Substitutions in a minibinder against glutathione peroxidase

Target, glutathione peroxidase: MTSIYTFSARTLGGDTIGLDRYQGKVLLIVNTASQCGFTPQYAGLQKLQDDYASRGFDVLGFPCNQFGKQEPGDAEQIGSFCEKNYGVSFQMFDKIDVNGADAHPLYKYLTGEAPGLLGLEAIKWNFTKFLIGRDGTVLKRYAPLTKPESITDDIEKAL

Starting minibinder: GLTGKQAMEYFMMMSNELDKFEKRLSKKLGKKLSKDDIEIYAELFMIFMSAEIKKNPDINKKEFRKAMKRSLKKVEKIMELKAKAEQ

The two are predicted to dock like this:
Amino acid sequence: MTSIYTFSARTLGGDTIGLDRYQGKVLLIVNTASQCGFTPQYAGLQKLQDDYASRGFDVLGFPCNQFGKQEPGDAEQIGSFCEKNYGVSFQMFDKIDVNGADAHPLYKYLTGEAPGLLGLEAIKWNFTKFLIGRDGTVLKRYAPLTKPESITDDIEKAL
Amino acid sequence: GLTGKQAMEYFMMMSNELDKFEKRLSKKLGKKLSKDDIEIYAELFMIFMSAEIKKNPDINKKEFRKAMKRSLKKVEKIMELKAKAEQ
């Protein structure tokens, strides 16, 4: 059976890592804004990380700019600004595409496993969320406007 | 299309409007909305808004507010029909 563990991704720090390093953990994989904005989404995601990390949970953030024009300085802001303003300490990855022919292979997999409402696979906005079980399989997809704090029951069930 | 700043601002506007919509829909249906219902209307709202932006890629804030109202009217109708069908 296919799982997220067959993929790799470049971290914000520049290293390429295999996602098999997360074997046994429940994960929340989220495409984030490439420009750090003032949004409760980041604070909510960090709270999930804080509340569940000791029980085998991690948030994985994948910056994406397919939903707005890239502005000067966007790439440099992600790690520093989000950390300073929202205390973000969960793993952030290098910027990727999540839709189209050039979509990162992980996201082609995620959208195929959880295509969303009406069978529409394409991710339309930042903060689409995918819950991953301890065996690396996709359990659920959440809409961009779904608040991270509303996911806690599903995390508890997957732990 | 939208700048990153505009996209984030509009995302926040949608989030605020969806919070208001949840209360309004719950009252209209006379019940607390299930988690499944909440995910459905959140996704429908995003689908309709994506269509609005596709039709008007340079949508300004005033037009965006009107698009949100149109989209939520559509979502409300769907959720009312869904609730009726489940009875």

All structures and binding outcomes described here were predicted by computation rather than measured.

(1) The first design introduced Thr3Ser into the N-terminal loop of the starting binder, which served as the initial reference. Thr3 had only grazed target Gly68, Lys69 and Glu71. Predicted binding was essentially unchanged, and the substitution was not kept. Serine retained a faint contact with Lys69, suggesting that the threonine methyl group contributed little.

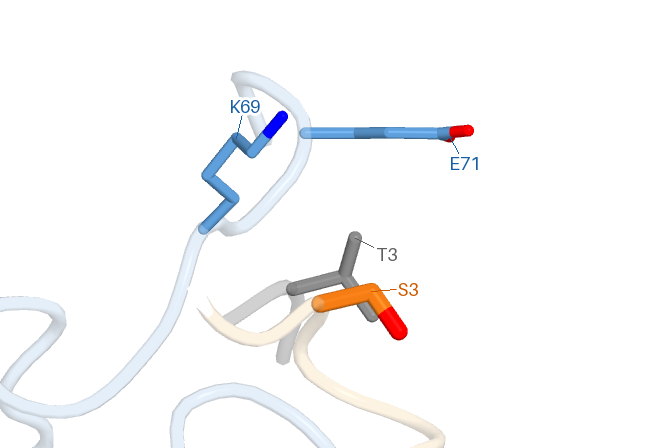
Thr3Ser beside target Lys69 and Glu71, with the old side chain in gray, the new one in orange and target residues in blue. Dashes in these pictures mark polar contacts in a single prediction; the text counts only contacts that most of the models share.

(2) Ala7Thr altered a helix 1 residue that lightly touched target Phe67 and Trp125. The design was predicted to bind more tightly and became the reference. Threonine rested against both aromatic residues, and binder Phe11 also reached Trp125. The fuller packing may have outweighed the loss of hydrogen bonds from binder Gly4 and Ser50 to the target.

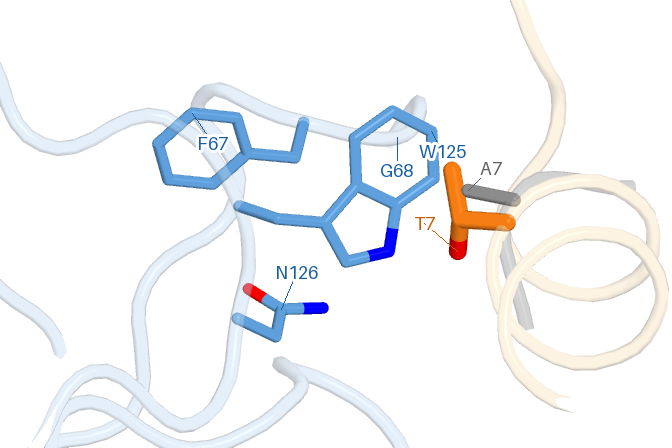
Ala7Thr with target Phe67, Gly68, Trp125 and Asn126.

(3) In helix 2, Ala42Lys replaced a residue in marginal contact with target Ala143. The predicted effect was neutral, so the reference stood. Lysine formed a hydrogen bond to the backbone of target Leu145, a gain perhaps offset by the cost of ordering a long, charged side chain.

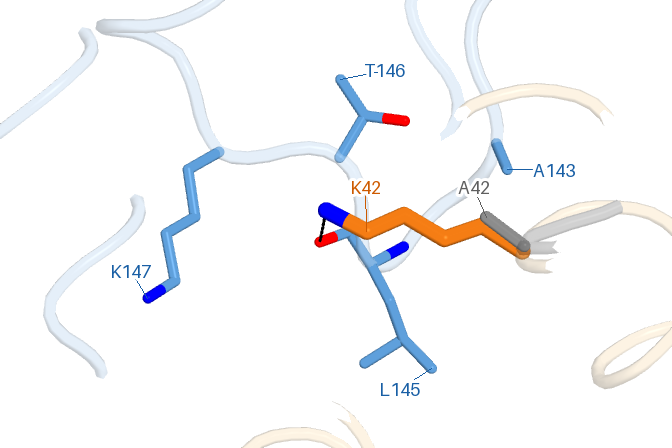
Ala42Lys with target Ala143, Leu145, Thr146 and Lys147.

(4) Leu2Gly changed a loop residue that lay against target Trp125 and shared a backbone hydrogen bond with target Lys69. Predicted binding was much weaker, and leucine was retained. Glycine made no lasting contact, and binder Thr7 and Phe11 also lost their packing against Trp125. The leucine probably anchored the loop, whereas flexible glycine could not preserve even the backbone interaction.

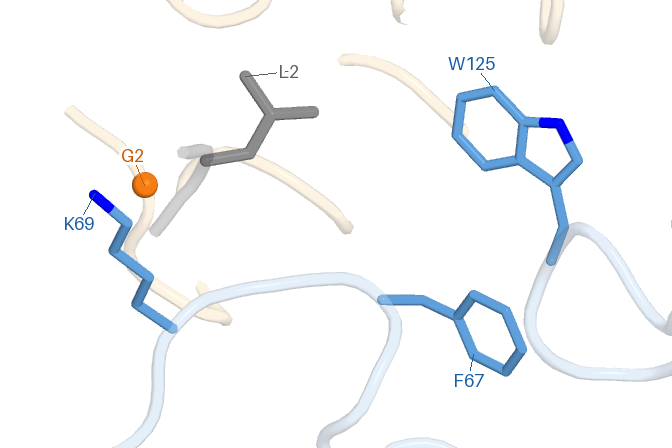
Leu2Gly with target Phe67, Lys69 and Trp125.

(5) Ile47Trp enlarged a helix 2 residue nestled among target Leu117, Leu120 and Lys124. The substitution was predicted to diminish binding and was set aside. Tryptophan exchanged Leu117 for target Leu118, while binder Met46 lost contact with Lys124. The bulky ring may have fitted this largely hydrophobic patch less well than the compact isoleucine.

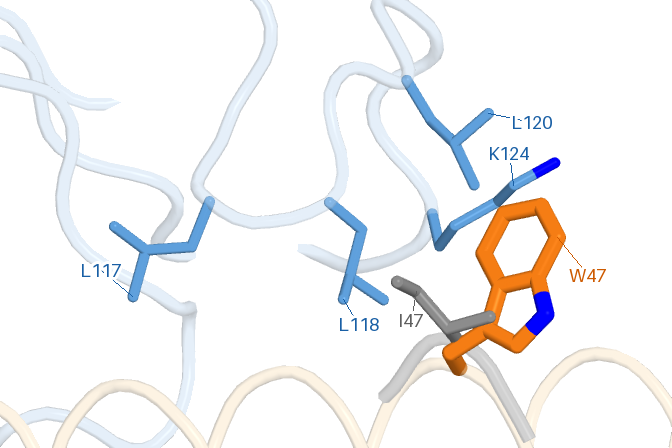
Ile47Trp with target Leu117, Leu118, Leu120 and Lys124.

(6) Thr3Asp/Met46Phe combined changes in the loop and helix 2. Thr3 had skimmed target Gly68 and Lys69, and Met46 had contacted target Lys124, Trp125, Pro144 and Leu145. By the model, this design was far less likely to bind, and it was dropped. Asp3 settled against Lys69, but Phe46 missed Lys124, and binder Thr7, Met8 and Ile47 each lost some packing. A rigid ring in place of pliable methionine could have disturbed the fit, although the aspartate's role could not be separated.

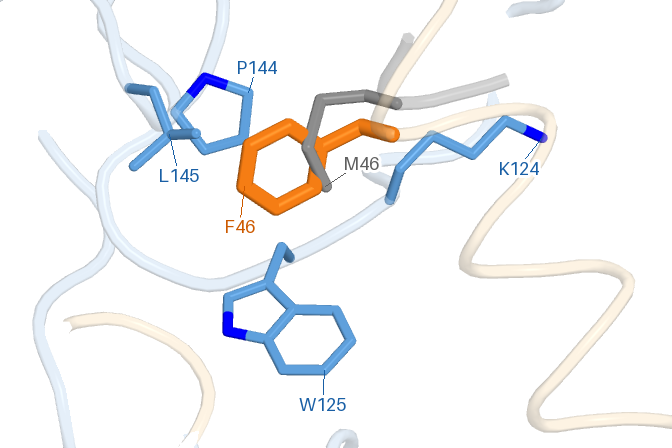
Met46Phe with target Lys124, Trp125, Pro144 and Leu145.

(7) Phe11Leu replaced a helix 1 ring surrounded by target Gln41, Trp125, Phe127, Pro144 and Leu145. The predicted effect was strongly negative, and Phe11 stayed. Of those partners, leucine kept only Trp125, and binder Glu39 lost its contacts with target Tyr142 and Ala143. Hydrophobicity alone appeared insufficient at a site that probably required the breadth of an aromatic ring.

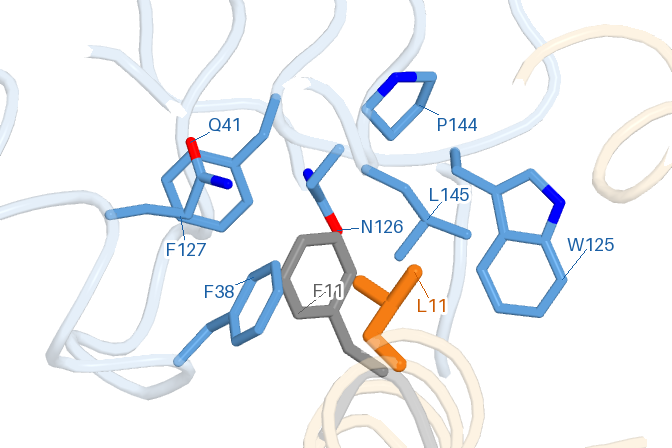
Phe11Leu among target residues including Gln41, Trp125, Phe127, Pro144 and Leu145.

(8) Leu2Gly/Phe45Leu altered the loop residue that engaged target Lys69 and Trp125, together with a helix 2 residue resting on target Leu145. This design was predicted to bind far more weakly and was not adopted. Gly2 again had no stable partner, and Leu45 scarcely reached Leu145. Because Leu2Gly alone had caused a large predicted loss, the cost of Phe45Leu, if any, remained unknown.

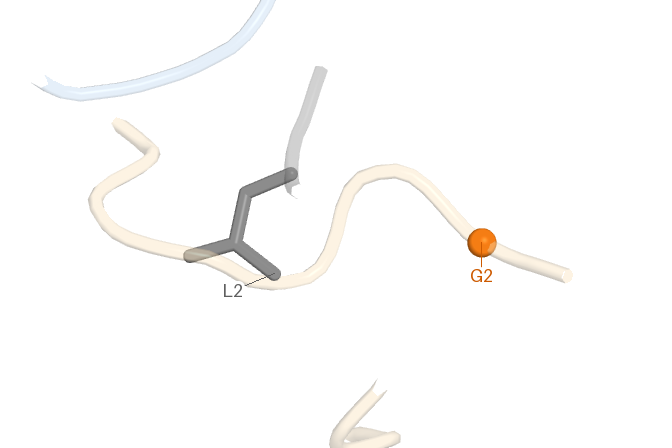
Leu2Gly with the old binder superimposed on the new pose and no target residue near enough to draw.

(9) Glu43Asp shortened a helix 2 side chain that lay along target Leu117. The substitution was predicted to diminish binding sharply, leaving the reference in place. Aspartate still touched Leu117, while binder Met46 lost target Lys124 and binder Thr3 gained target Glu71. These small shifts did not explain so large an effect, though aspartate's shorter reach and lower helix propensity may have contributed.

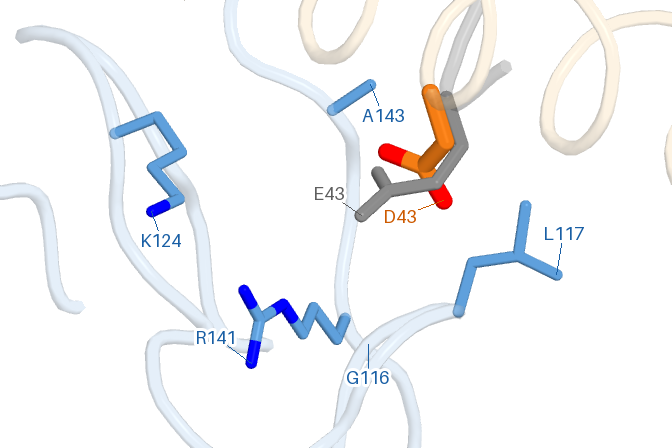
Glu43Asp with target Gly116, Leu117, Lys124, Arg141 and Ala143.

(10) Leu18Phe placed a ring at a helix 1 position already in contact with target Leu145. Predicted binding was stronger, and this design, which also carried Thr7, became the reference. Phenylalanine kept the same partner, and the backbone hydrogen bond between binder Gly4 and target Lys69 returned. The larger side chain plausibly covered the hydrophobic Leu145 more completely.

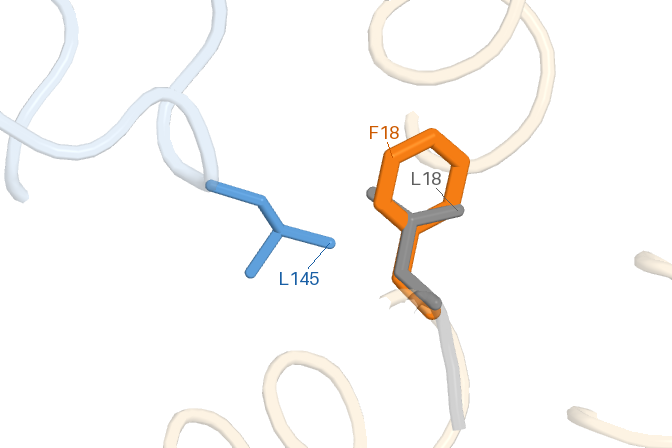
Leu18Phe beside target Leu145.

(11) Thr7Ala/Met8Gln changed neighboring residues in helix 1. Thr7 had made both packing contacts and hydrogen bonds with target Phe67 and Trp125, while Met8 had touched target Ala33, Gly37, Thr39 and Phe127. The pair was predicted to boost binding and was carried into a new reference. Ala7 made only light contacts, whereas Gln8 sat against Gly37 and hydrogen-bonded to the backbone of target Phe38. An amide may have suited this loop backbone better than methionine did, but neither substitution was tested alone in this background.

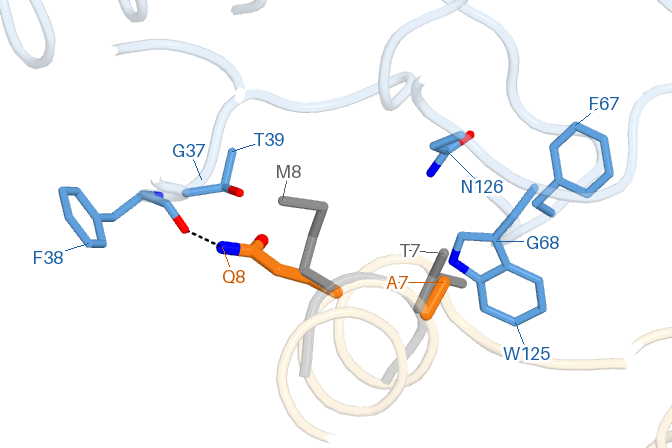
Thr7Ala/Met8Gln with target residues including Gly37, Phe38, Thr39, Phe67 and Trp125.

(12) Glu22Gln removed the charge from a helix 1 residue with no persistent target contact. Predicted binding stayed about the same, as did the reference. Glutamine likewise found no partner, so the position probably mattered little to the interface.

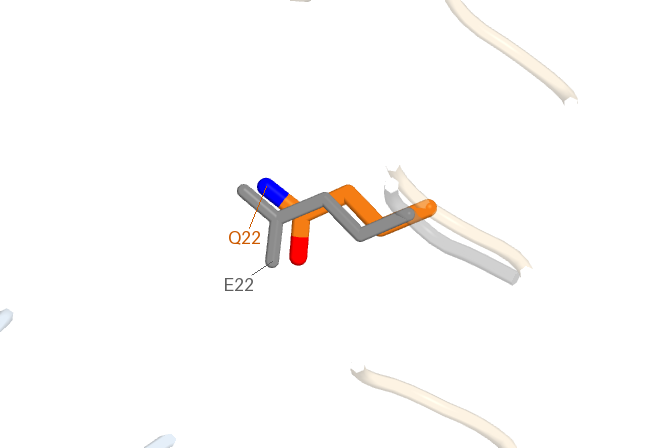
Glu22Gln, with no target residue close enough to be shown.

(13) Ala42Val/Leu44Phe added bulk to helix 2, where Ala42 had brushed target Ala143 and Thr146 and Leu44 had leaned on target Leu117. The predicted effect was markedly negative, and neither substitution was kept. Val42 pressed against target Ala143 and Leu145, and Phe44 against target Leu117 and Leu118, but binder Phe18 lost Leu145. Either larger residue might have shifted how the helices sat, gaining local contacts at the expense of the overall fit.

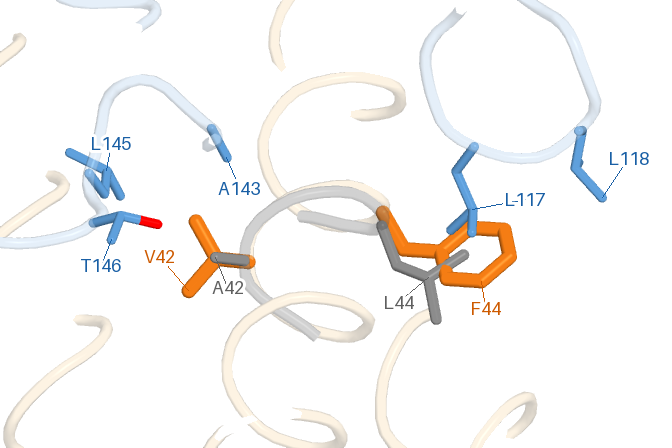
Ala42Val/Leu44Phe with target Leu117, Leu118, Ala143, Leu145 and Thr146.

(14) Gly4His/Lys35Tyr involved both helices. Gly4 in helix 1 had shared a backbone hydrogen bond with target Lys69, and Lys35 in helix 2 had formed a salt bridge with target Asp153. The design was much less likely to bind, by the model, and was discarded. The binder could not be placed reliably, so no new contacts could be assigned. Crowding by histidine and removal of the salt bridge were both possible causes.

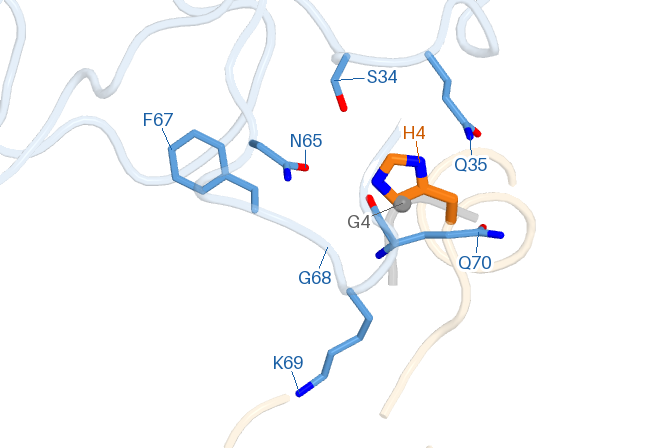
Gly4His with target residues including Gln35, Phe67, Gly68 and Lys69.

(15) Gln8His/Lys35Tyr replaced the helix 1 glutamine that engaged target Gly37 and Phe38, along with the lysine paired with target Asp153. Predicted binding was far weaker, and the reference was retained. His8 preserved the hydrogen bond to Phe38 and lay against target Gly37 through Thr39, while Tyr35 touched target Ser150 and made no salt bridge. The recurrence of Lys35Tyr in designs 14 and 15 pointed to the lost charge pair, although that substitution was never isolated.

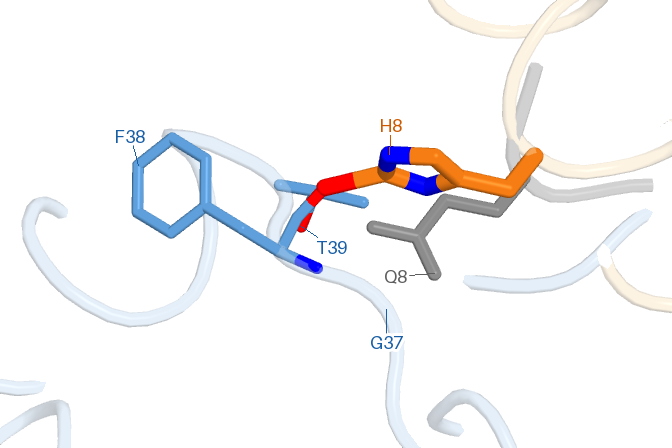
Gln8His with target Gly37, Phe38 and Thr39.

Design 11 was the best overall. With position 7 back at alanine, it differed from the start only by Met8Gln/Leu18Phe, yet it was predicted to bind far more tightly, with a confidently modelled interface.

Its sequence was: GLTGKQAQEYFMMMSNEFDKFEKRLSKKLGKKLSKDDIEIYAELFMIFMSAEIKKNPDINKKEFRKAMKRSLKKVEKIMELKAKAEQ

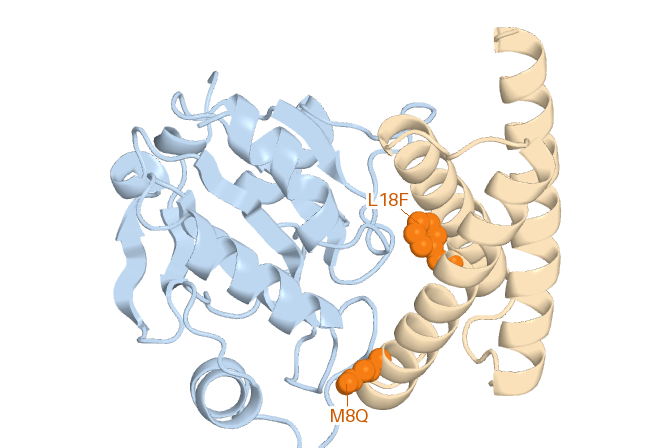
The final complex, with the target in pale blue, the binder in pale orange and the Met8Gln/Leu18Phe side chains as orange spheres.

Taken together, the predictions favored a closely fitted hydrophobic surface over target Trp125, Phe127, Pro144 and Leu145. On the binder, this meant leucine at position 2 and aromatic rings at 11 and 18, accompanied by Met14, Phe45 and Met46, whose individual contributions were not established. Near target Leu117, isoleucine was preferred to tryptophan at binder position 47, and glutamate to aspartate at 43. Around this core, the best design used polar contacts: binder Gly4, Gln8 and Glu39 hydrogen-bonded to the target backbone, and binder Asp19, Lys35 and Asp36 paired with target Lys147, Asp153 and Lys140, respectively. The predictions argued against shrinking binder residues 2, 11 or 43 and, less certainly because the substitutions came in pairs, against losing the positive charge at 35 or introducing rings or branched bulk at 4, 42, 44 and 46.